# Shaping a nanobody to the toxin CcdB

The target is CcdB from Sphingomonadaceae, a member of a toxin family known for poisoning DNA gyrase.

Target sequence: MPQFDVHRLARSSGLVVDCQSDLLSHIDSRFVVPLVRRGEAPPPARRLNPSFTIEGEEYVMLTQTAAAVRRSELGPVVGSMAHRSLDITSAIDVLIGGV

The binder is a nanobody of 125 residues, initially without a reliably modelled binding position.

Starting sequence: QVQLQESGGGLVQAGGSLRLSCAASGRSFIIKMMGWFRQAPGKEREFVATINWGGGETYYTDSVKGRFTISRDNAKNTVYLQMNSLKPDDTAVYYCAAIVLQRTSSGSNYYAHYWGQGTQVTVSS

Computed backbone of the complex, before any changes:
């Protein structure tokens, strides 16, 4: 599973970005962050909540709601945010380290 | 499945106060974030306030800062919106929203987003 793939969830209509390192793909869980449509999300905090366009719609990464899920809960890949990897890792760094 | 039940709406004079409640109930879920959105007649639904369930961080839309306070009771899976200094422009249907992790019978989790049915708040001049 490539890091920063965007998955549709298997049991709901939501999207997540898979933030787990490719080096840790043998673990049965994935570290994921929900992507929520702009109109259904709180205002994004500058570095914590980057925005992405996916299939013509704008989504907010709600980093503060990150969790680990089993691989079986990840549905089809609908895109990749690997080209935004620095924004994503910066958001996770804000959550963990405050910087 | 999770159900969100709002209460506390009603009619109030300008300058008055109301407290909204929203209780989440259901099987095997963990709340990640809860909050409030509102929709006035003829307008799009807009964000009001959220609270992150982990650290309790709060966020507000600018028009309610200093007047509205979001809070939670973790034991009751309940979020509150204390609305002070109400204005006619605050008149809307207020919707509770939640982002949760649902637990399956096999012990895995998945994200789900839920919305309440809404509660009417009317602020008369």
């Amino acid at each position: 599973m490539p890091q920063f793939d965007v998955h549709r969830l298997a049991r709901s209509s939501g999207l997540v970005v898979d933030c787990q390192s490719d080096l840790l793909s043998h673990i049965d869980s994935r570290f994921v962050v929900p992507l929520v449509r702009r109109g259904e999300a709180p205002p994004p905090a500058r570095r914590l909540n980057p925005s992405f366009t996916i299939e013509g719609e704008e989504y907010v990464m709600l980093t503060q709601t990150a969790a680990a899920v089993r691989r079986s809960e990840l549905g089809p890949v609908v895109g990749s945010m690997a080209h935004r990897s620095l924004d994503i890792t910066s958001a996770i760094d804000v959550l963990i380290g405050g910087v | 499945q999770v159900q969100l039940q709002e209460s506390g709406g009603g009619l109030v004079q300008a300058g008055g106060s109301l407290r909204l409640s929203c209780a989440a109930s259901g099987r095997s879920f963990i709340i990640k974030m809860m909050g409030w959105f509102r929709q006035a007649p003829g307008k799009e639904r807009e964000f009001v306030a959220t609270i992150n369930w982990g650290g309790g961080e709060t966020y507000y839309t600018d028009s309610v800062k200093g007047r509205f306070t979001i809070s939670r009771d973790n034991a009751k899976n309940t979020v509150y919106l204390q609305m002070n200094s109400l204005k006619p422009d605050d008149t809307a249907v207020y919707y509770c929203a939640a982002i949760v992790l649902q637990r399956t019978s096999s012990g895995s989790n998945y994200y789900a987003h839920y919305w309440g049915q809404g509660t009417q708040v009317t602020v008369s001049s």

The target site combines strand residues (including Val32, Pro34 and Ala67 to Arg70), loops (including Arg11 to Gly14, Gly39 to Pro43 and Gln64 to Ala66) and the helical Glu73. Numbering runs sequentially along each chain, without an antibody scheme. All structures and binding effects here are computational predictions, not measurements. Each mutant is built on, and compared with, the best design so far: the working design.

## 1. Position 59

Predicted affinity after p.Tyr59Leu stands above that of the starting design. Tyr59, in CDR2, has no dependable contacts to compare, but Leu59 rests against target Pro43. A compact aliphatic side chain plausibly suits the nonpolar proline ring. The replacement is kept.

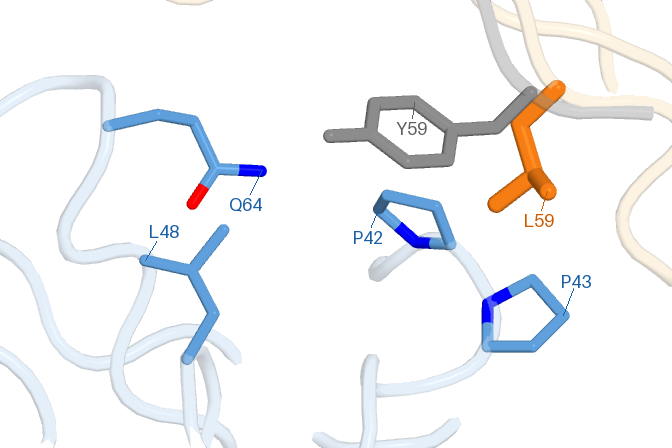
The p.Tyr59Leu replacement near Pro42, Pro43 and Gln64, with the old side chain gray, the new one orange and target residues blue. The close-ups each come from a single predicted structure, whose polar contacts are dashed; the discussion ignores those that don't recur across predictions.

## 2. Position 110

The expected effect of p.Tyr110Lys on affinity is strongly detrimental. In CDR3, Tyr110 lies against target Arg11 and Glu73; with lysine, the complex cannot be modelled with confidence. Lysine might complement the glutamate, but it gives up a broad ring and may repel the arginine. Tyr110 stays.

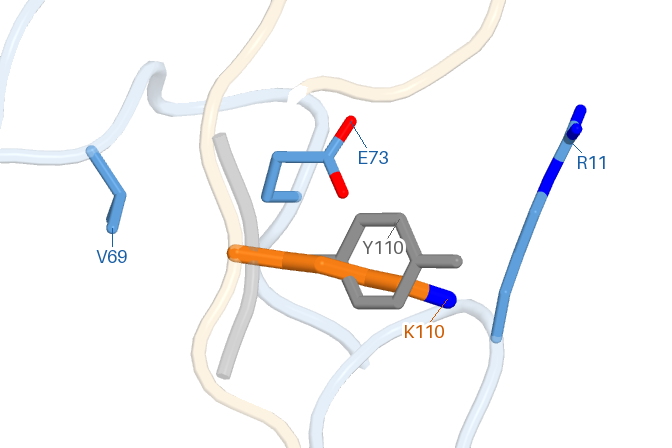
The p.Tyr110Lys replacement beside target Arg11, Val69 and Glu73.

## 3. Position 52

In predicted binding, the p.Asn52Leu mutant is greatly improved. Asn52 in CDR2 only grazes target Gln64, whereas leucine settles against it. Although glutamine has a polar tip, its methylene groups offer a nonpolar surface, which leucine probably exploits. Leu52 joins the working design.

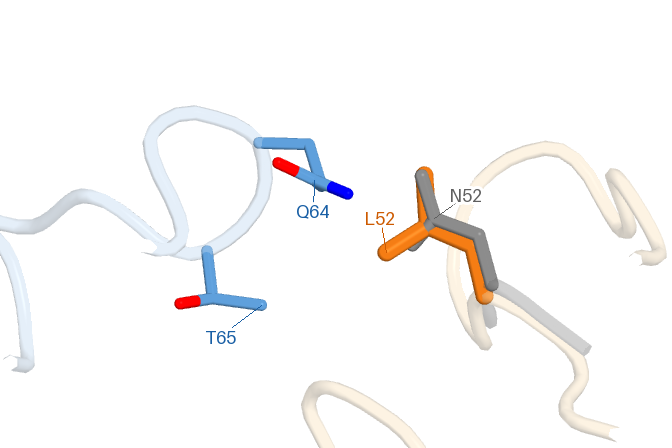
The p.Asn52Leu replacement beside target Gln64 and Thr65.

## 4. Position 111

If p.Tyr111Phe is introduced, the forecast for binding is essentially no change. Tyr111 in CDR3 sits among target Val16, Val32, Pro34 and Ala67 and hydrogen-bonds to the backbone of Thr65 and Ala67. Phenylalanine loses those bonds and the Val16 contact, but adds packing with Thr65 and Ala66, perhaps in compensation. Both residues bond to target Ser12 through their own backbone. Tyr111 is retained.

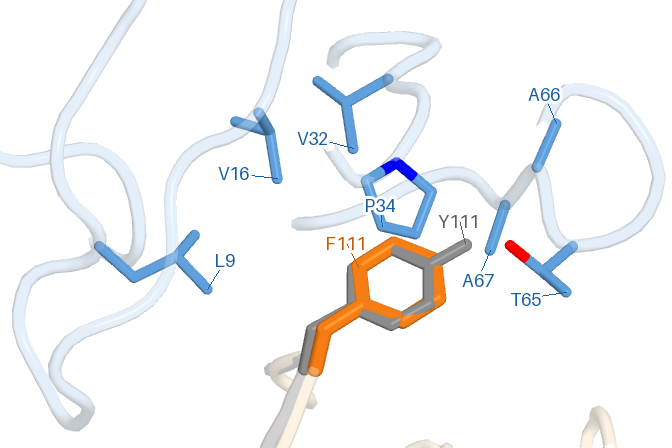
The p.Tyr111Phe replacement among target Val16, Val32, Pro34 and Thr65 to Ala67.

## 5. Position 109

Introducing p.Asn109Pro lowers the binder's predicted affinity. Asn109 in CDR3 brushes target Val69 and Glu73, and proline does likewise while also skimming Ala68. These faint contacts do not explain the decline, and the mutant is set aside.

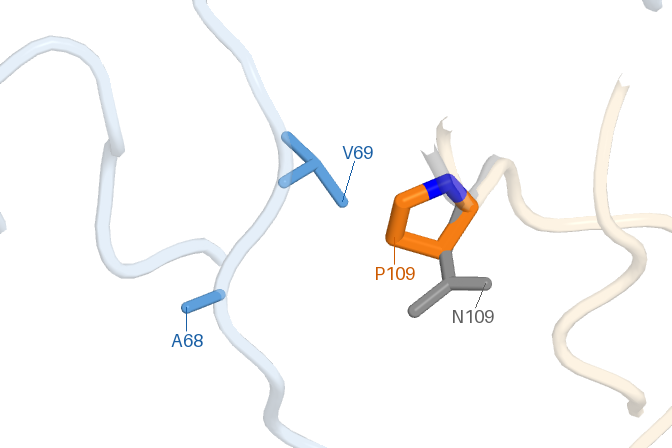
The p.Asn109Pro replacement near target Ala68 and Val69.

## 6. Position 104

Computed affinity after p.Thr104Gly stands below that of the working design. Thr104 in CDR3 leans on target Arg11, which glycine hardly reaches. Removing the side chain likely costs packing and may loosen the loop. Thr104 stays.

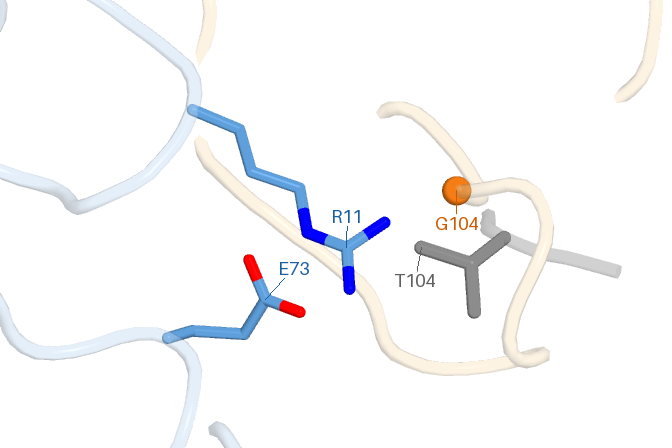
The p.Thr104Gly replacement near target Arg11 and Glu73.

## 7. Positions 104 and 110

The predicted effect of p.Thr104Ala/p.Tyr110Leu is strongly detrimental. Both original residues contact target Arg11. Ala104 makes no lasting target contact, and Leu110 keeps only Glu73. Uncovering the arginine may be the cost, though the loss cannot be divided between the replacements. Neither is kept.

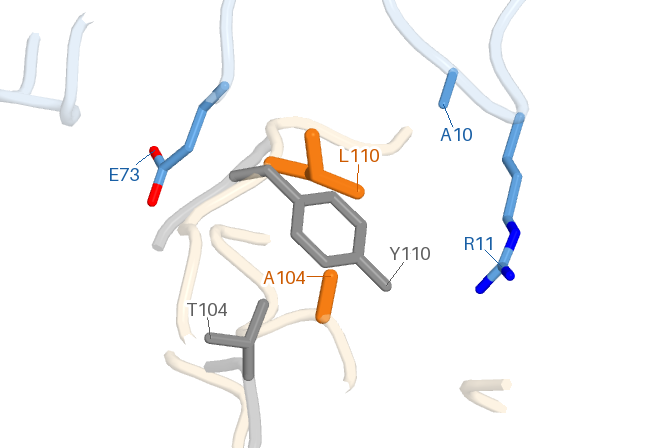
The p.Thr104Ala/p.Tyr110Leu replacements near target Ala10, Arg11 and Glu73.

## 8. Position 110

For binding, the p.Tyr110Trp mutant is modelled as severely impaired. Tryptophan keeps target Arg11 and reaches Leu9, but leaves Glu73. Elsewhere, binder Thr104 loses its packing with Arg11, and binder Ser108 with Arg70. The larger ring seems to unsettle its neighbours, so aromatic character alone appears insufficient. Tyr110 remains.

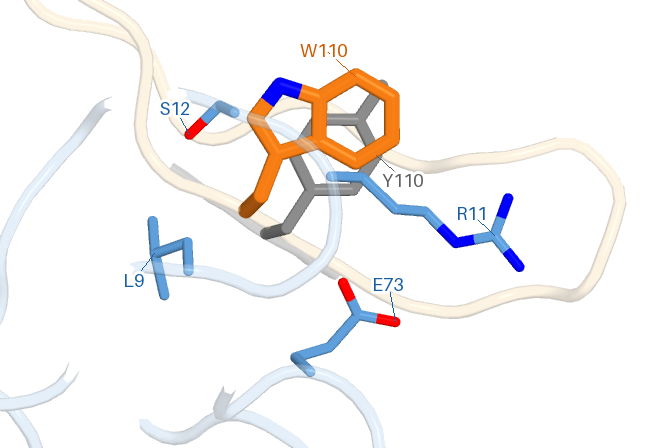
The p.Tyr110Trp replacement among target Leu9, Arg11, Ser12 and Glu73.

## 9. Position 108

With p.Ser108Asp, the computed verdict for binding is a large impairment. Ser108 in CDR3 nestles against target Arg70 and Glu73, hydrogen-bonding to the latter. Aspartate gains a salt bridge to Arg70 and a hydrogen bond to target Ser72, but swaps the Glu73 bond for a close approach of negative charges. That repulsion probably outweighs the gains. Ser108 stays.

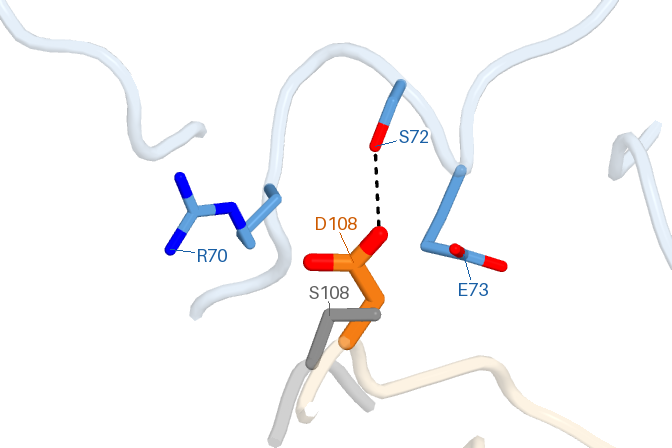
The p.Ser108Asp replacement beside target Arg70, Ser72 and Glu73.

## 10. Position 52

Introducing p.Leu52His sharply lowers predicted affinity. Histidine still lies against target Gln64 and adds a hydrogen bond to its backbone, while binder Tyr111 gains contact with target Thr65. The contacts therefore do not account for the loss. Since asparagine also trails leucine, the position may prefer a nonpolar side chain. Leu52 is retained.

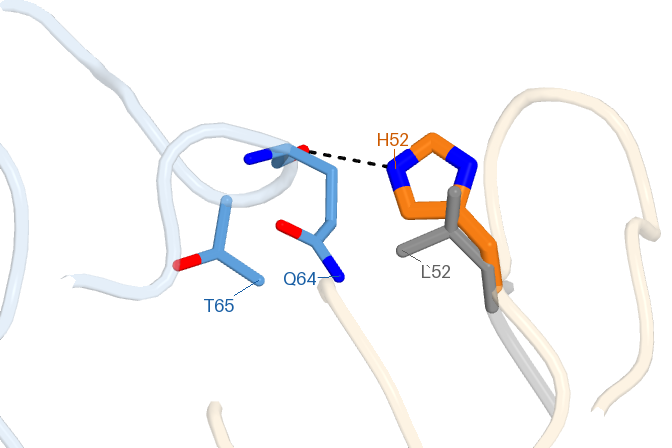
The p.Leu52His replacement beside target Gln64 and Thr65.

## 11. Position 101

Predicted affinity after p.Leu101Val stands far below that of the working design. Leu101 in CDR3 presses against target Ala67, which the shorter valine scarcely meets. Binder Tyr111 picks up contacts with target Thr65 and Ala66, apparently without making up the difference. Leucine's reach seems to matter, and it stays.

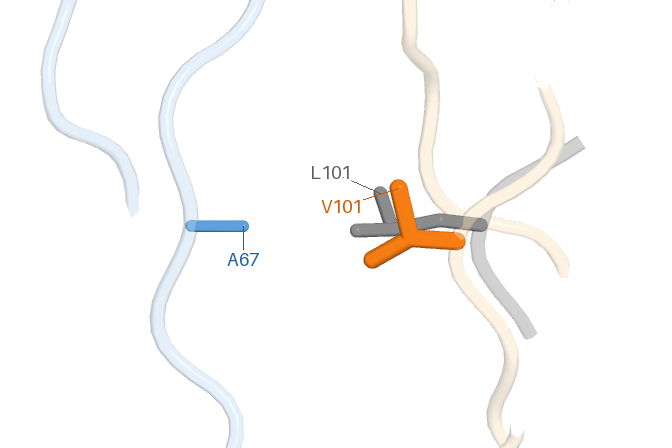
The p.Leu101Val replacement beside target Ala67.

## 12. Position 113

The expected effect of p.His113Phe on affinity is beneficial. His113 in CDR3 makes only glancing contact with target Val36, while phenylalanine lies against Gly14, Pro34 and Val36. This largely nonpolar patch presumably suits a hydrophobic ring better than a polar imidazole. Phe113 is carried forward.

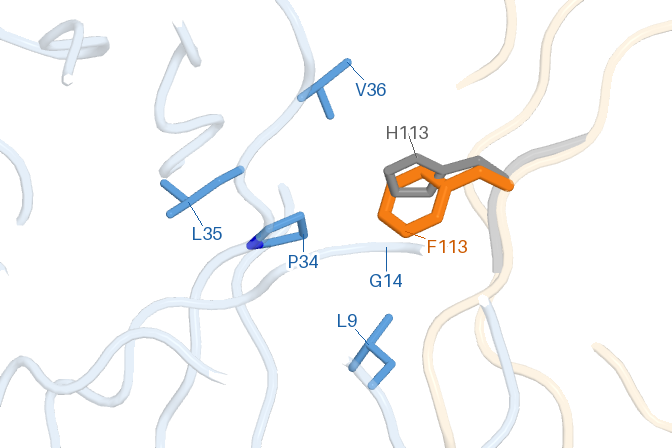
The p.His113Phe replacement near target Gly14, Pro34 and Val36.

## 13. Position 33

In modelled binding, the p.Met33Leu mutant is about unchanged. Met33 in CDR1 contacts target Gln64 and Thr65, and leucine keeps only Thr65. Either hydrophobic side chain seems adequate here, and Met33 is left in place.

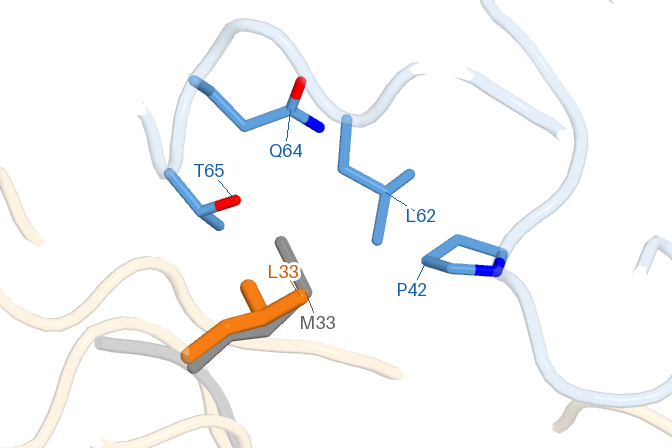
The p.Met33Leu replacement near target Gln64 and Thr65.

## 14. Position 110

If p.Tyr110Leu is introduced alone, the prediction is a large impairment of binding. Leucine now contacts target Leu9 and Arg11 but not Glu73, while binder Tyr111 gains target Val69. Thus it is costly even with Thr104 present. Among the residues tried, only tyrosine spans Arg11 and Glu73, which may explain its advantage. It stays.

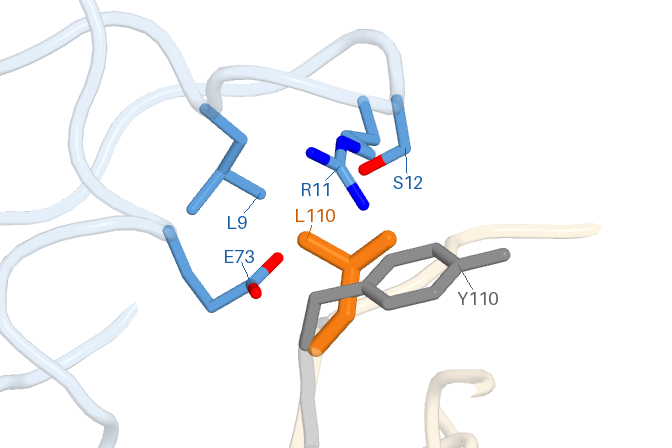
The p.Tyr110Leu replacement among target Leu9, Arg11, Ser12 and Glu73.

## 15. Positions 102 and 109

Introducing p.Gln102Glu/p.Asn109Pro raises predicted affinity. Position 102 in CDR3 has no persistent target contact before or after, and Pro109 again just skims target Ala68, Val69 and Glu73. Binder Ser108 even loses its hydrogen bond to Glu73, and binder Phe113 its contact with Val36, so the contacts leave the gain unexplained. Proline alone was unfavorable, but that was before Phe113 arrived, and Glu102 is never tested alone. The credit belongs to the pair, and both are kept.

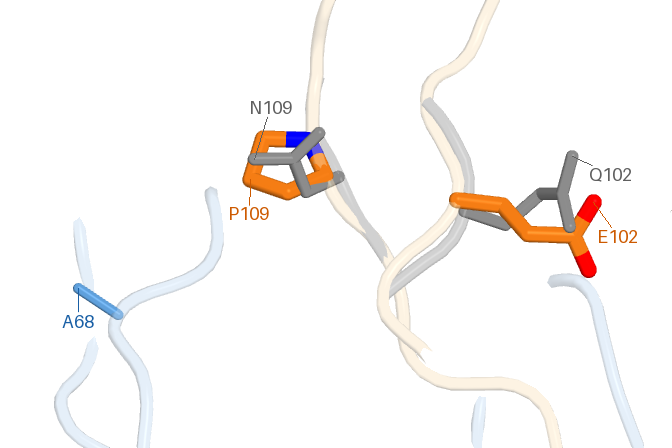
The p.Gln102Glu/p.Asn109Pro replacements, with target Ala68.

## 16. Position 104

Expected affinity after p.Thr104Pro stands below that of the working design. Proline contacts target Arg11 as threonine does, so lost contact is not the explanation. Its constrained backbone or lack of a hydroxyl may suit the loop less well. Thr104 remains.

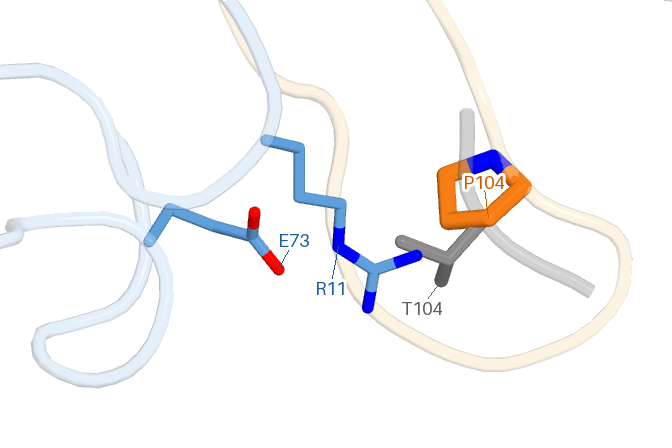
The p.Thr104Pro replacement near target Arg11 and Glu73.

## The resulting design

The best design is mutant 15, which carries p.Asn52Leu/p.Tyr59Leu/p.Gln102Glu/p.Asn109Pro/p.His113Phe. Its predicted binding is far better than that of the start, and its interface is modelled with confidence.

Final sequence: QVQLQESGGGLVQAGGSLRLSCAASGRSFIIKMMGWFRQAPGKEREFVATILWGGGETLYTDSVKGRFTISRDNAKNTVYLQMNSLKPDDTAVYYCAAIVLERTSSGSPYYAFYWGQGTQVTVSS

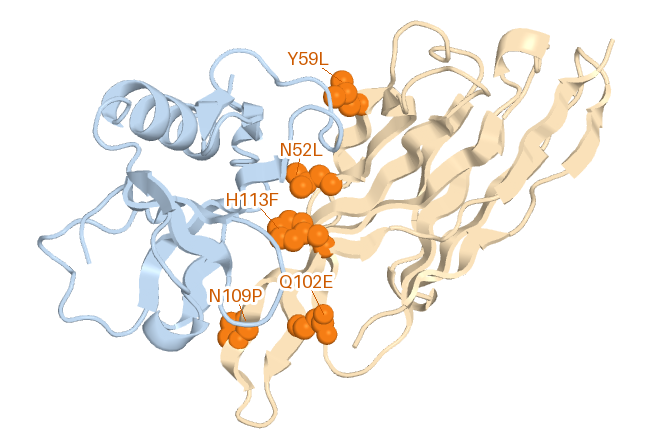
The final complex, with the target pale blue, the binder pale orange and side chains that differ from the start as orange spheres.

## What this target wants from a binder

The predictions favor close nonpolar packing. In CDR2, that means leucines at 52 and 59, against target Gln64 and Pro43. In CDR3, it means Leu101 reaching target Ala67, Phe113 over target Leu9, Gly14 and Pro34, and tyrosine or phenylalanine at 111 beside target Val32 and Pro34. In CDR1, position 33 accepts methionine or leucine.

At the charged patch of target Arg11, Arg70 and Glu73, the models prefer neutral, hydroxyl-bearing binder residues: Thr104, Ser108 and Tyr110. Glu102 and Pro109 are favored together, for unclear reasons.

Other binder contacts remain untested: Lys32 with target Thr65 and Ala66, Thr50 with Pro42, and framework Phe37, Phe47 and Trp115 along the target loop from Glu40 to Pro43.

The predictions argue against polar residues at 52, a shorter side chain at 101, glycine or proline at 104, negative charge at 108, and lysine, leucine or tryptophan at 110. An added hydrogen bond or salt bridge does not by itself ensure better predicted binding.